The starting design was an 89-residue helical minibinder set against the opioid growth factor receptor (OGFr) conserved domain-containing protein from Alphaproteobacteria.

Target: MLRRAKPLANFADAEGRYSRNMLRYLLMFDRHIATGRFVRHDAFEAFPGRHNLRLHRILFALPGEEWRIDAMIELLRSKVWTAAEERREGELLGYEGWMNDWWIARRYPTGA

Starting design: SREKFIRILLASPLGQPIEFFIEEFKEERGSDGPVSDEELKEIIREQLEDHIEDQKEREKNDPEVVEAMKPYREISVEELKEALKELES

The binder's first helix lay against the target's Trp98, Met99 and Trp102, and its second against Tyr25, Met28 and Phe29. The third and fourth helices brought acidic side chains to the target's Arg17, Arg20 and Arg24, and nonpolar ones to its Phe47 and Leu55. All structures and outcomes here were computed, with no affinity measurements behind them. Each design was made by mutating the current lead, initially the starting design, and was compared with it.

The first design carried p.Gln47Glu, in the third helix, where glutamine had hydrogen-bonded to the target's Arg24. Modeling suggested that the binder retained its affinity, and the mutation was not kept. Glutamate formed a salt bridge with the same arginine, while binder Phe21 lost its contact there, so the added charge seemingly brought no net benefit.

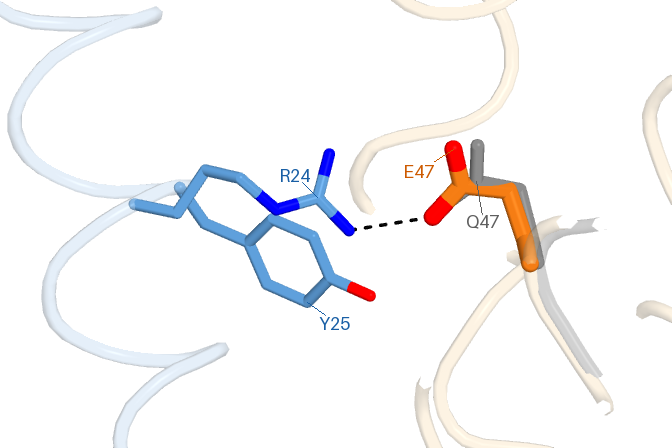
The p.Gln47Glu site with target Arg24 and Tyr25, showing the old side chain in gray, the new one in orange and target residues in blue. In every panel, a dashed line is a polar contact in that particular model; the discussion ignores those that don't recur across predictions.

In the second helix, p.Phe20Leu replaced a ring that had rested against the target's Met28, Phe29, His32 and Phe38. Predicted affinity rose, and this design became the current lead. Leucine reached the same four residues, and binder Gln16 and Glu19 picked up contacts with target Ala9 and Ala5, although two hydrogen bonds to target Asn21 were lost. The smaller side chain may have let the helix settle more comfortably.

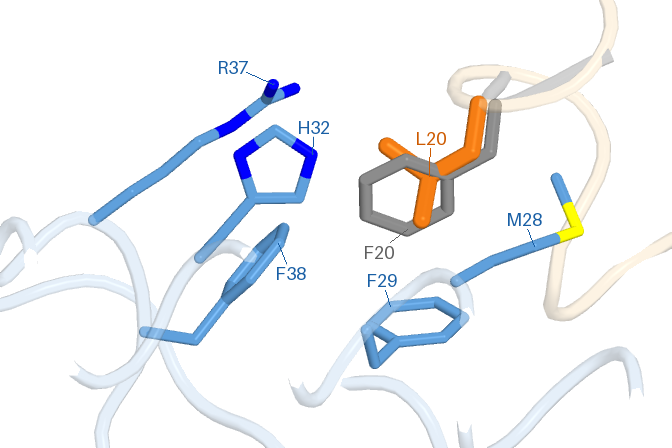
The p.Phe20Leu site with target Met28, Phe29, His32 and Phe38.

The mutation p.Glu24Asp shortened a second-helix residue that had paired with the target's Arg31. The variant was predicted to bind as well as the current lead, which stayed in place. Aspartate kept the salt bridge, suggesting that either acid could span the gap.

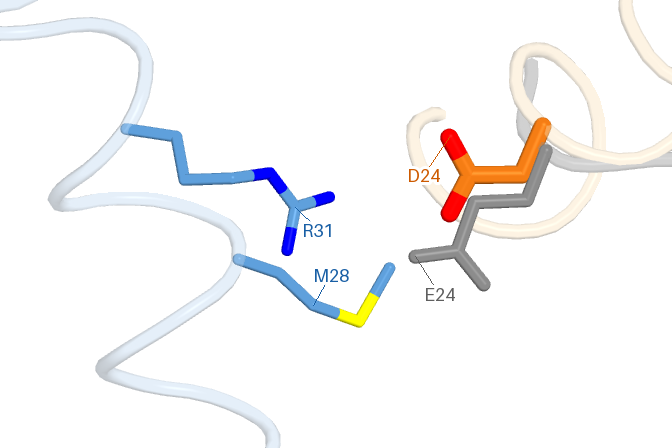
The p.Glu24Asp site with target Met28 and Arg31.

In the same helix, p.Ile22Val trimmed a side chain that had touched the target's Met1. The computed effect on binding was essentially null, and isoleucine was retained. Valine hardly reached the methionine, so this contact with the end of the target chain probably contributed little.

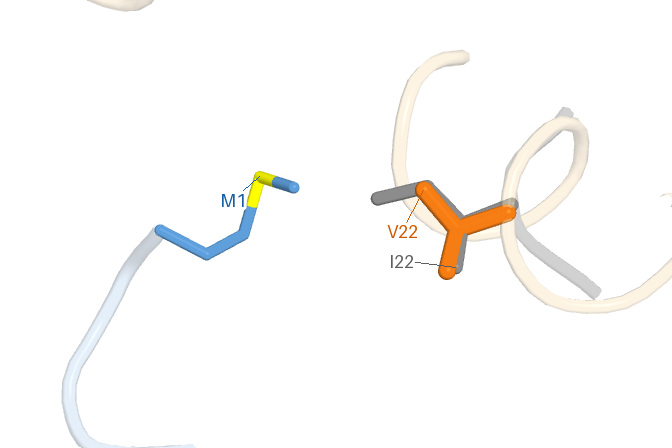
The p.Ile22Val site with target Met1.

The loop mutation p.Tyr72Leu removed a ring that had lain against the target's Phe47 and Leu55. The modeled complex appeared about as stable as that of the current lead, and the mutation was set aside. Leucine held only the Leu55 contact. The ring seemed dispensable, perhaps because binder Ala68 and Met69 also covered Phe47.

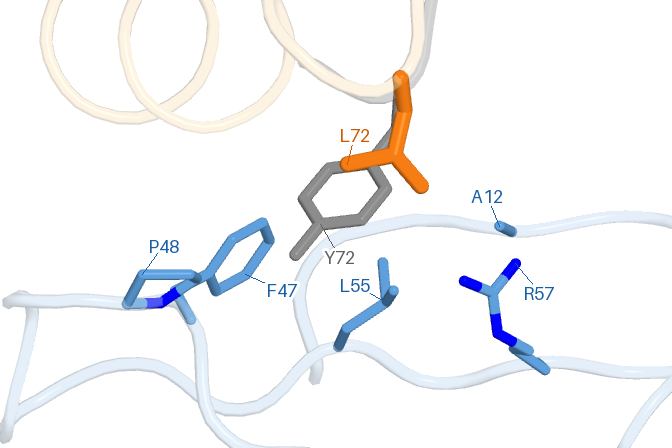
The p.Tyr72Leu site with target Phe47, Pro48 and Leu55.

In the first helix, p.Ala11Ile enlarged a residue that had only grazed the target's Trp102, Trp103 and Arg106. Modeling suggested that affinity was about unchanged, and alanine stayed. Isoleucine made contact with all three residues, but the extra packing did not translate into a predicted gain.

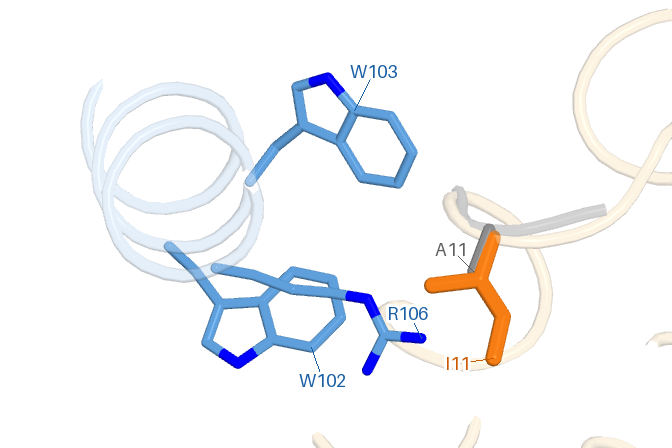
The p.Ala11Ile site with target Trp102, Trp103 and Arg106.

With p.Leu20Gln, a polar side chain replaced the leucine lying against the target's Met28, Phe29, His32 and Phe38. Predicted affinity remained about where it was, and leucine was kept. Glutamine touched only Met28 and Phe29. Since both leucine and glutamine served in place of phenylalanine, modest size may have mattered more here than strict hydrophobicity.

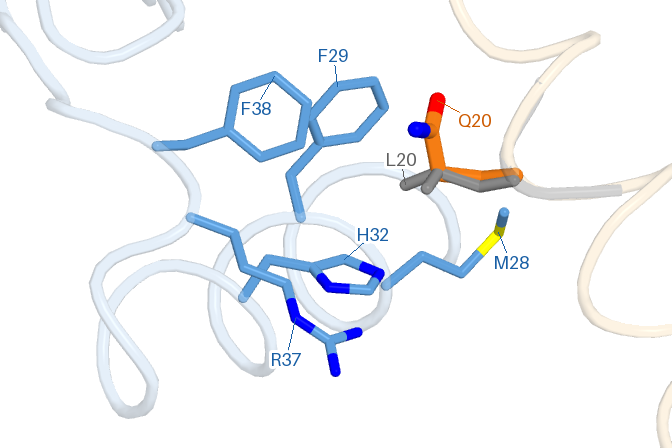
The p.Leu20Gln site with target Met28, Phe29, His32 and Phe38.

The mutation p.Gln47Tyr put an aromatic ring where glutamine had hydrogen-bonded to the target's Arg24. The variant was predicted to be a far worse binder than the current lead and was dropped. Tyrosine lost that bond and merely brushed target Tyr25, while binder Gln16 lost its hydrogen bond to target Tyr95. Given that glutamate had been tolerated, the site probably suited a slender polar side chain better than a bulky ring.

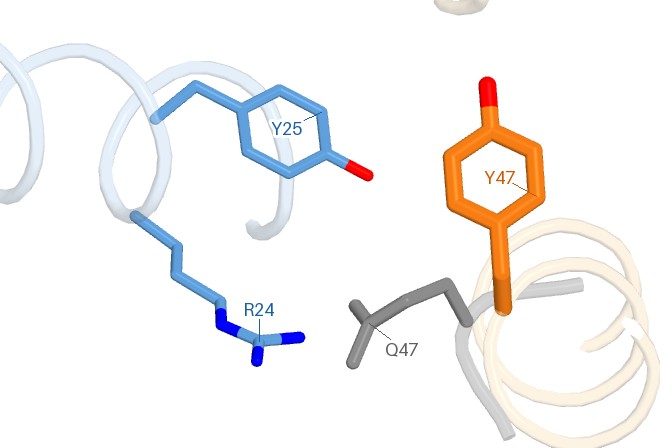
The p.Gln47Tyr site with target Arg24 and Tyr25.

In the first helix, p.Arg7Lys exchanged one basic residue for another where arginine had leaned on the target's Trp102. The predicted effect on binding was neutral, and the current lead stood. Lysine touched both Trp98 and Trp102 of the target. Either long, positively charged side chain could plausibly lie along a tryptophan ring.

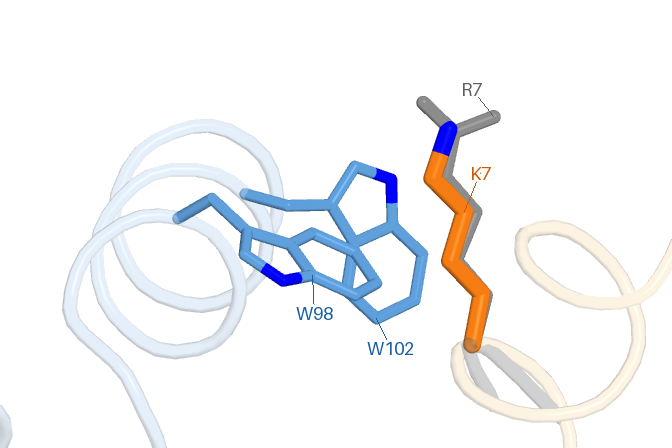
The p.Arg7Lys site with target Trp98 and Trp102.

The next design combined p.Gly15Met + p.Glu19Asp in the second helix. Glycine had scarcely touched the target's Lys6 and Tyr95, while glutamate had contacted Ala5 and Lys6 and hydrogen-bonded to the Lys6 backbone. The modeled complex appeared more stable, and this design became the current lead. Methionine packed against Tyr95, and aspartate kept the backbone bond while giving up the other contacts. Filling the space beside the tyrosine may have helped, but neither mutation was tried alone, so neither could be credited. The bond from binder Gln47 to target Arg24 also disappeared, suggesting that it was not essential.

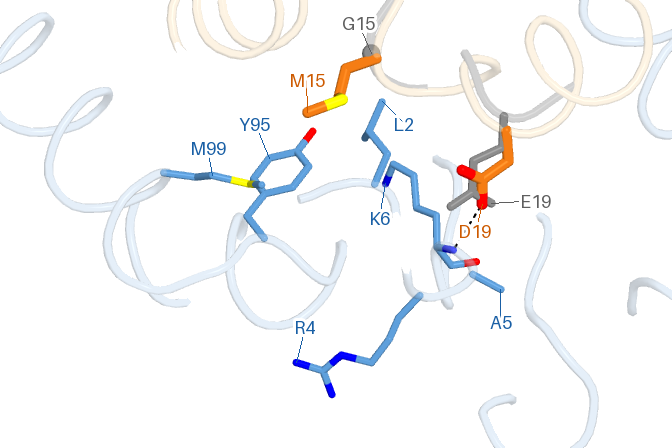
The p.Gly15Met + p.Glu19Asp sites with target Ala5, Lys6 and Tyr95.

Further along that helix, p.Glu23Gln neutralized a residue that had formed a salt bridge with the target's Arg37. Modeling suggested that the binder held its affinity, and the mutation was not adopted. Glutamine hydrogen-bonded to the same arginine, so a neutral polar partner apparently sufficed.

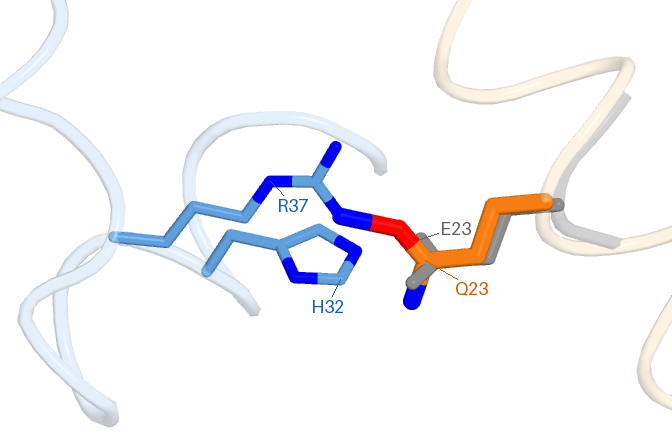
The p.Glu23Gln site with target His32 and Arg37.

With p.Glu23Tyr, the same partner of the target's Arg37 gave way to an aromatic residue. Predicted affinity fell, and glutamate remained. Tyrosine lay against target His32 and no longer engaged Arg37, and binder Asp54 lost a salt bridge to target Arg24. Ring packing seemed a poor substitute for the polar link that both glutamate and glutamine had supplied.

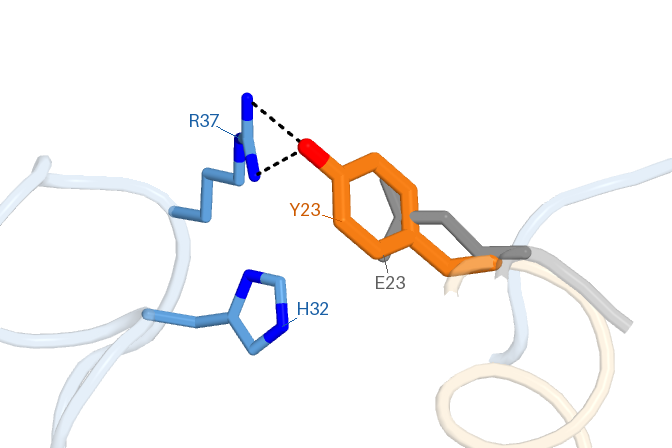
The p.Glu23Tyr site with target His32 and Arg37.

The mutation p.Pro17Lys replaced a second-helix proline nestled against the target's Phe11 and Tyr25. The variant was predicted to bind far worse than the current lead and was discarded. Lysine still touched both rings, but binder Asp19 lost its backbone bond to target Lys6, and binder Leu20 came away from target Phe38. A long, charged side chain was probably hard to accommodate in this aromatic setting.

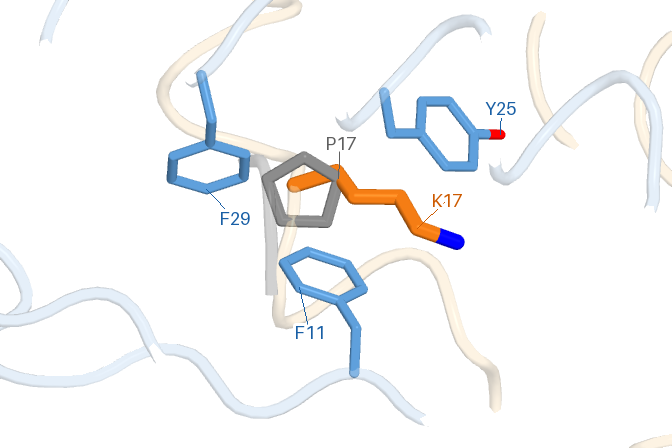
The p.Pro17Lys site with target Phe11, Tyr25 and Phe29.

The pair p.Glu3His + p.Arg58Val altered the first and third helices. Glutamate had rested on the target's Trp98, while arginine had formed a salt bridge with its Asp13, hydrogen-bonded to the Arg17 backbone and touched Ser19. The computed effect on binding was unfavorable, and neither mutation was kept. Histidine retained Trp98 and added packing and a hydrogen bond with target Trp102, whereas valine retained only Ser19. Losing the arginine's polar links was a likely cause, though the two effects were not separated.

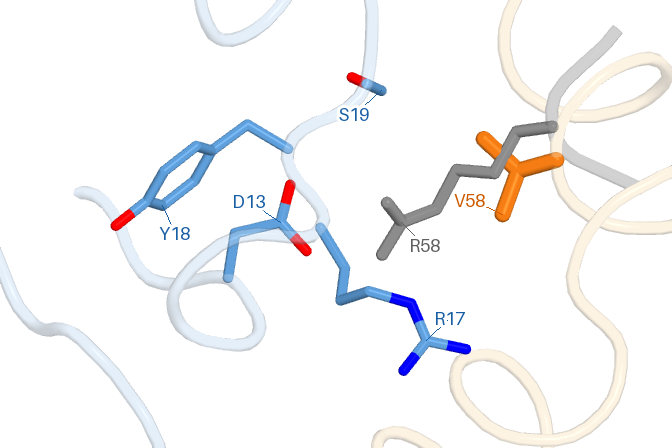
The p.Arg58Val site with target Asp13, Arg17 and Ser19.

In p.Arg7Lys + p.Pro17Val, the outgoing arginine had touched the target's Trp102, and the proline its Phe11 and Tyr25. The modeled complex appeared about as stable as that of the current lead, which was retained. Lysine again reached Trp98 and Trp102, while valine left Phe11 and met Tyr25, Met28 and Phe29 of the target. As p.Arg7Lys had been neutral in an earlier background, position 17 seemed to accept a compact nonpolar residue other than proline.

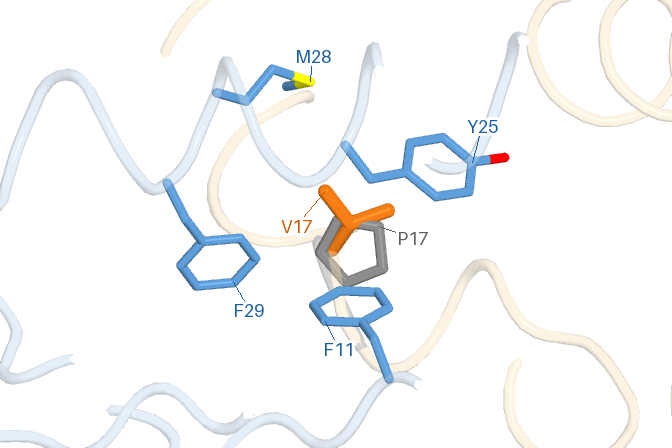
The p.Pro17Val site with target Phe11, Tyr25, Met28 and Phe29.

Another design joined p.Leu20Lys + p.Asp54Tyr. Leucine had contacted the target's Met28, Phe29 and Phe38. Aspartate, in the third helix, had lain against target Arg20 and Asn21, with salt bridges to Arg20 and Arg24 and a hydrogen bond to the Asn21 backbone. Modeling suggested a large loss of affinity, and the design was rejected. Lysine touched Met28, His32 and Phe38, while tyrosine kept the packing but none of the polar bonds. A charge in a largely nonpolar patch, the loss of an acid between arginines, or both could have been responsible.

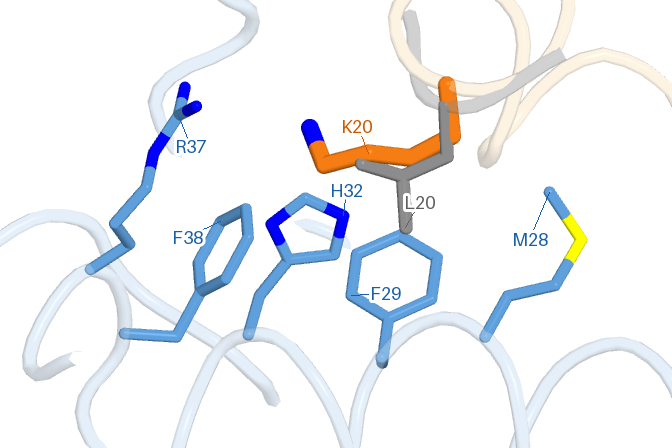
The p.Leu20Lys site with target Met28, Phe29, His32 and Phe38.

The best design overall carried p.Gly15Met + p.Glu19Asp + p.Phe20Leu. It was predicted to bind far better than the starting design, and its interface was modeled with confidence.

Final design: SREKFIRILLASPLMQPIDLFIEEFKEERGSDGPVSDEELKEIIREQLEDHIEDQKEREKNDPEVVEAMKPYREISVEELKEALKELES

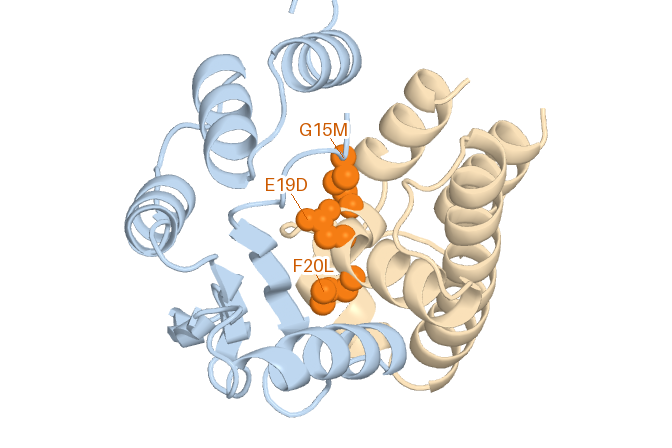
The final complex, with the target in pale blue, the binder in pale orange and the side chains changed from the start as orange spheres.

Taken together, the predictions favored a binder whose second helix fitted closely against the target's aromatic residues. Position 17 suited compact, nonpolar proline or valine beside target Tyr25. Position 20 suited a medium-sized, uncharged residue such as leucine or glutamine against Met28 and Phe29. Binder Met15 and Asp19, meeting target Tyr95 and the Lys6 backbone, were favored as a pair. Binder Ile6 and Leu10 covered the target's surface around Met99, and Met69 its Phe47 and Leu55, though these were never varied.

Around that packing, the predictions favored polar partners for the target's charges: glutamate or glutamine at 23 for Arg37, an acid at 24 for Arg31, and glutamine or glutamate at 47 near Arg24. On the evidence of double mutants only, they also favored keeping binder Asp54 for target Arg20 and Arg24, and binder Arg58 for target Asp13. They argued against lysine at 17, tyrosine at 23 or 47, and possibly lysine at 20, and they showed little reward for extra packing at position 11.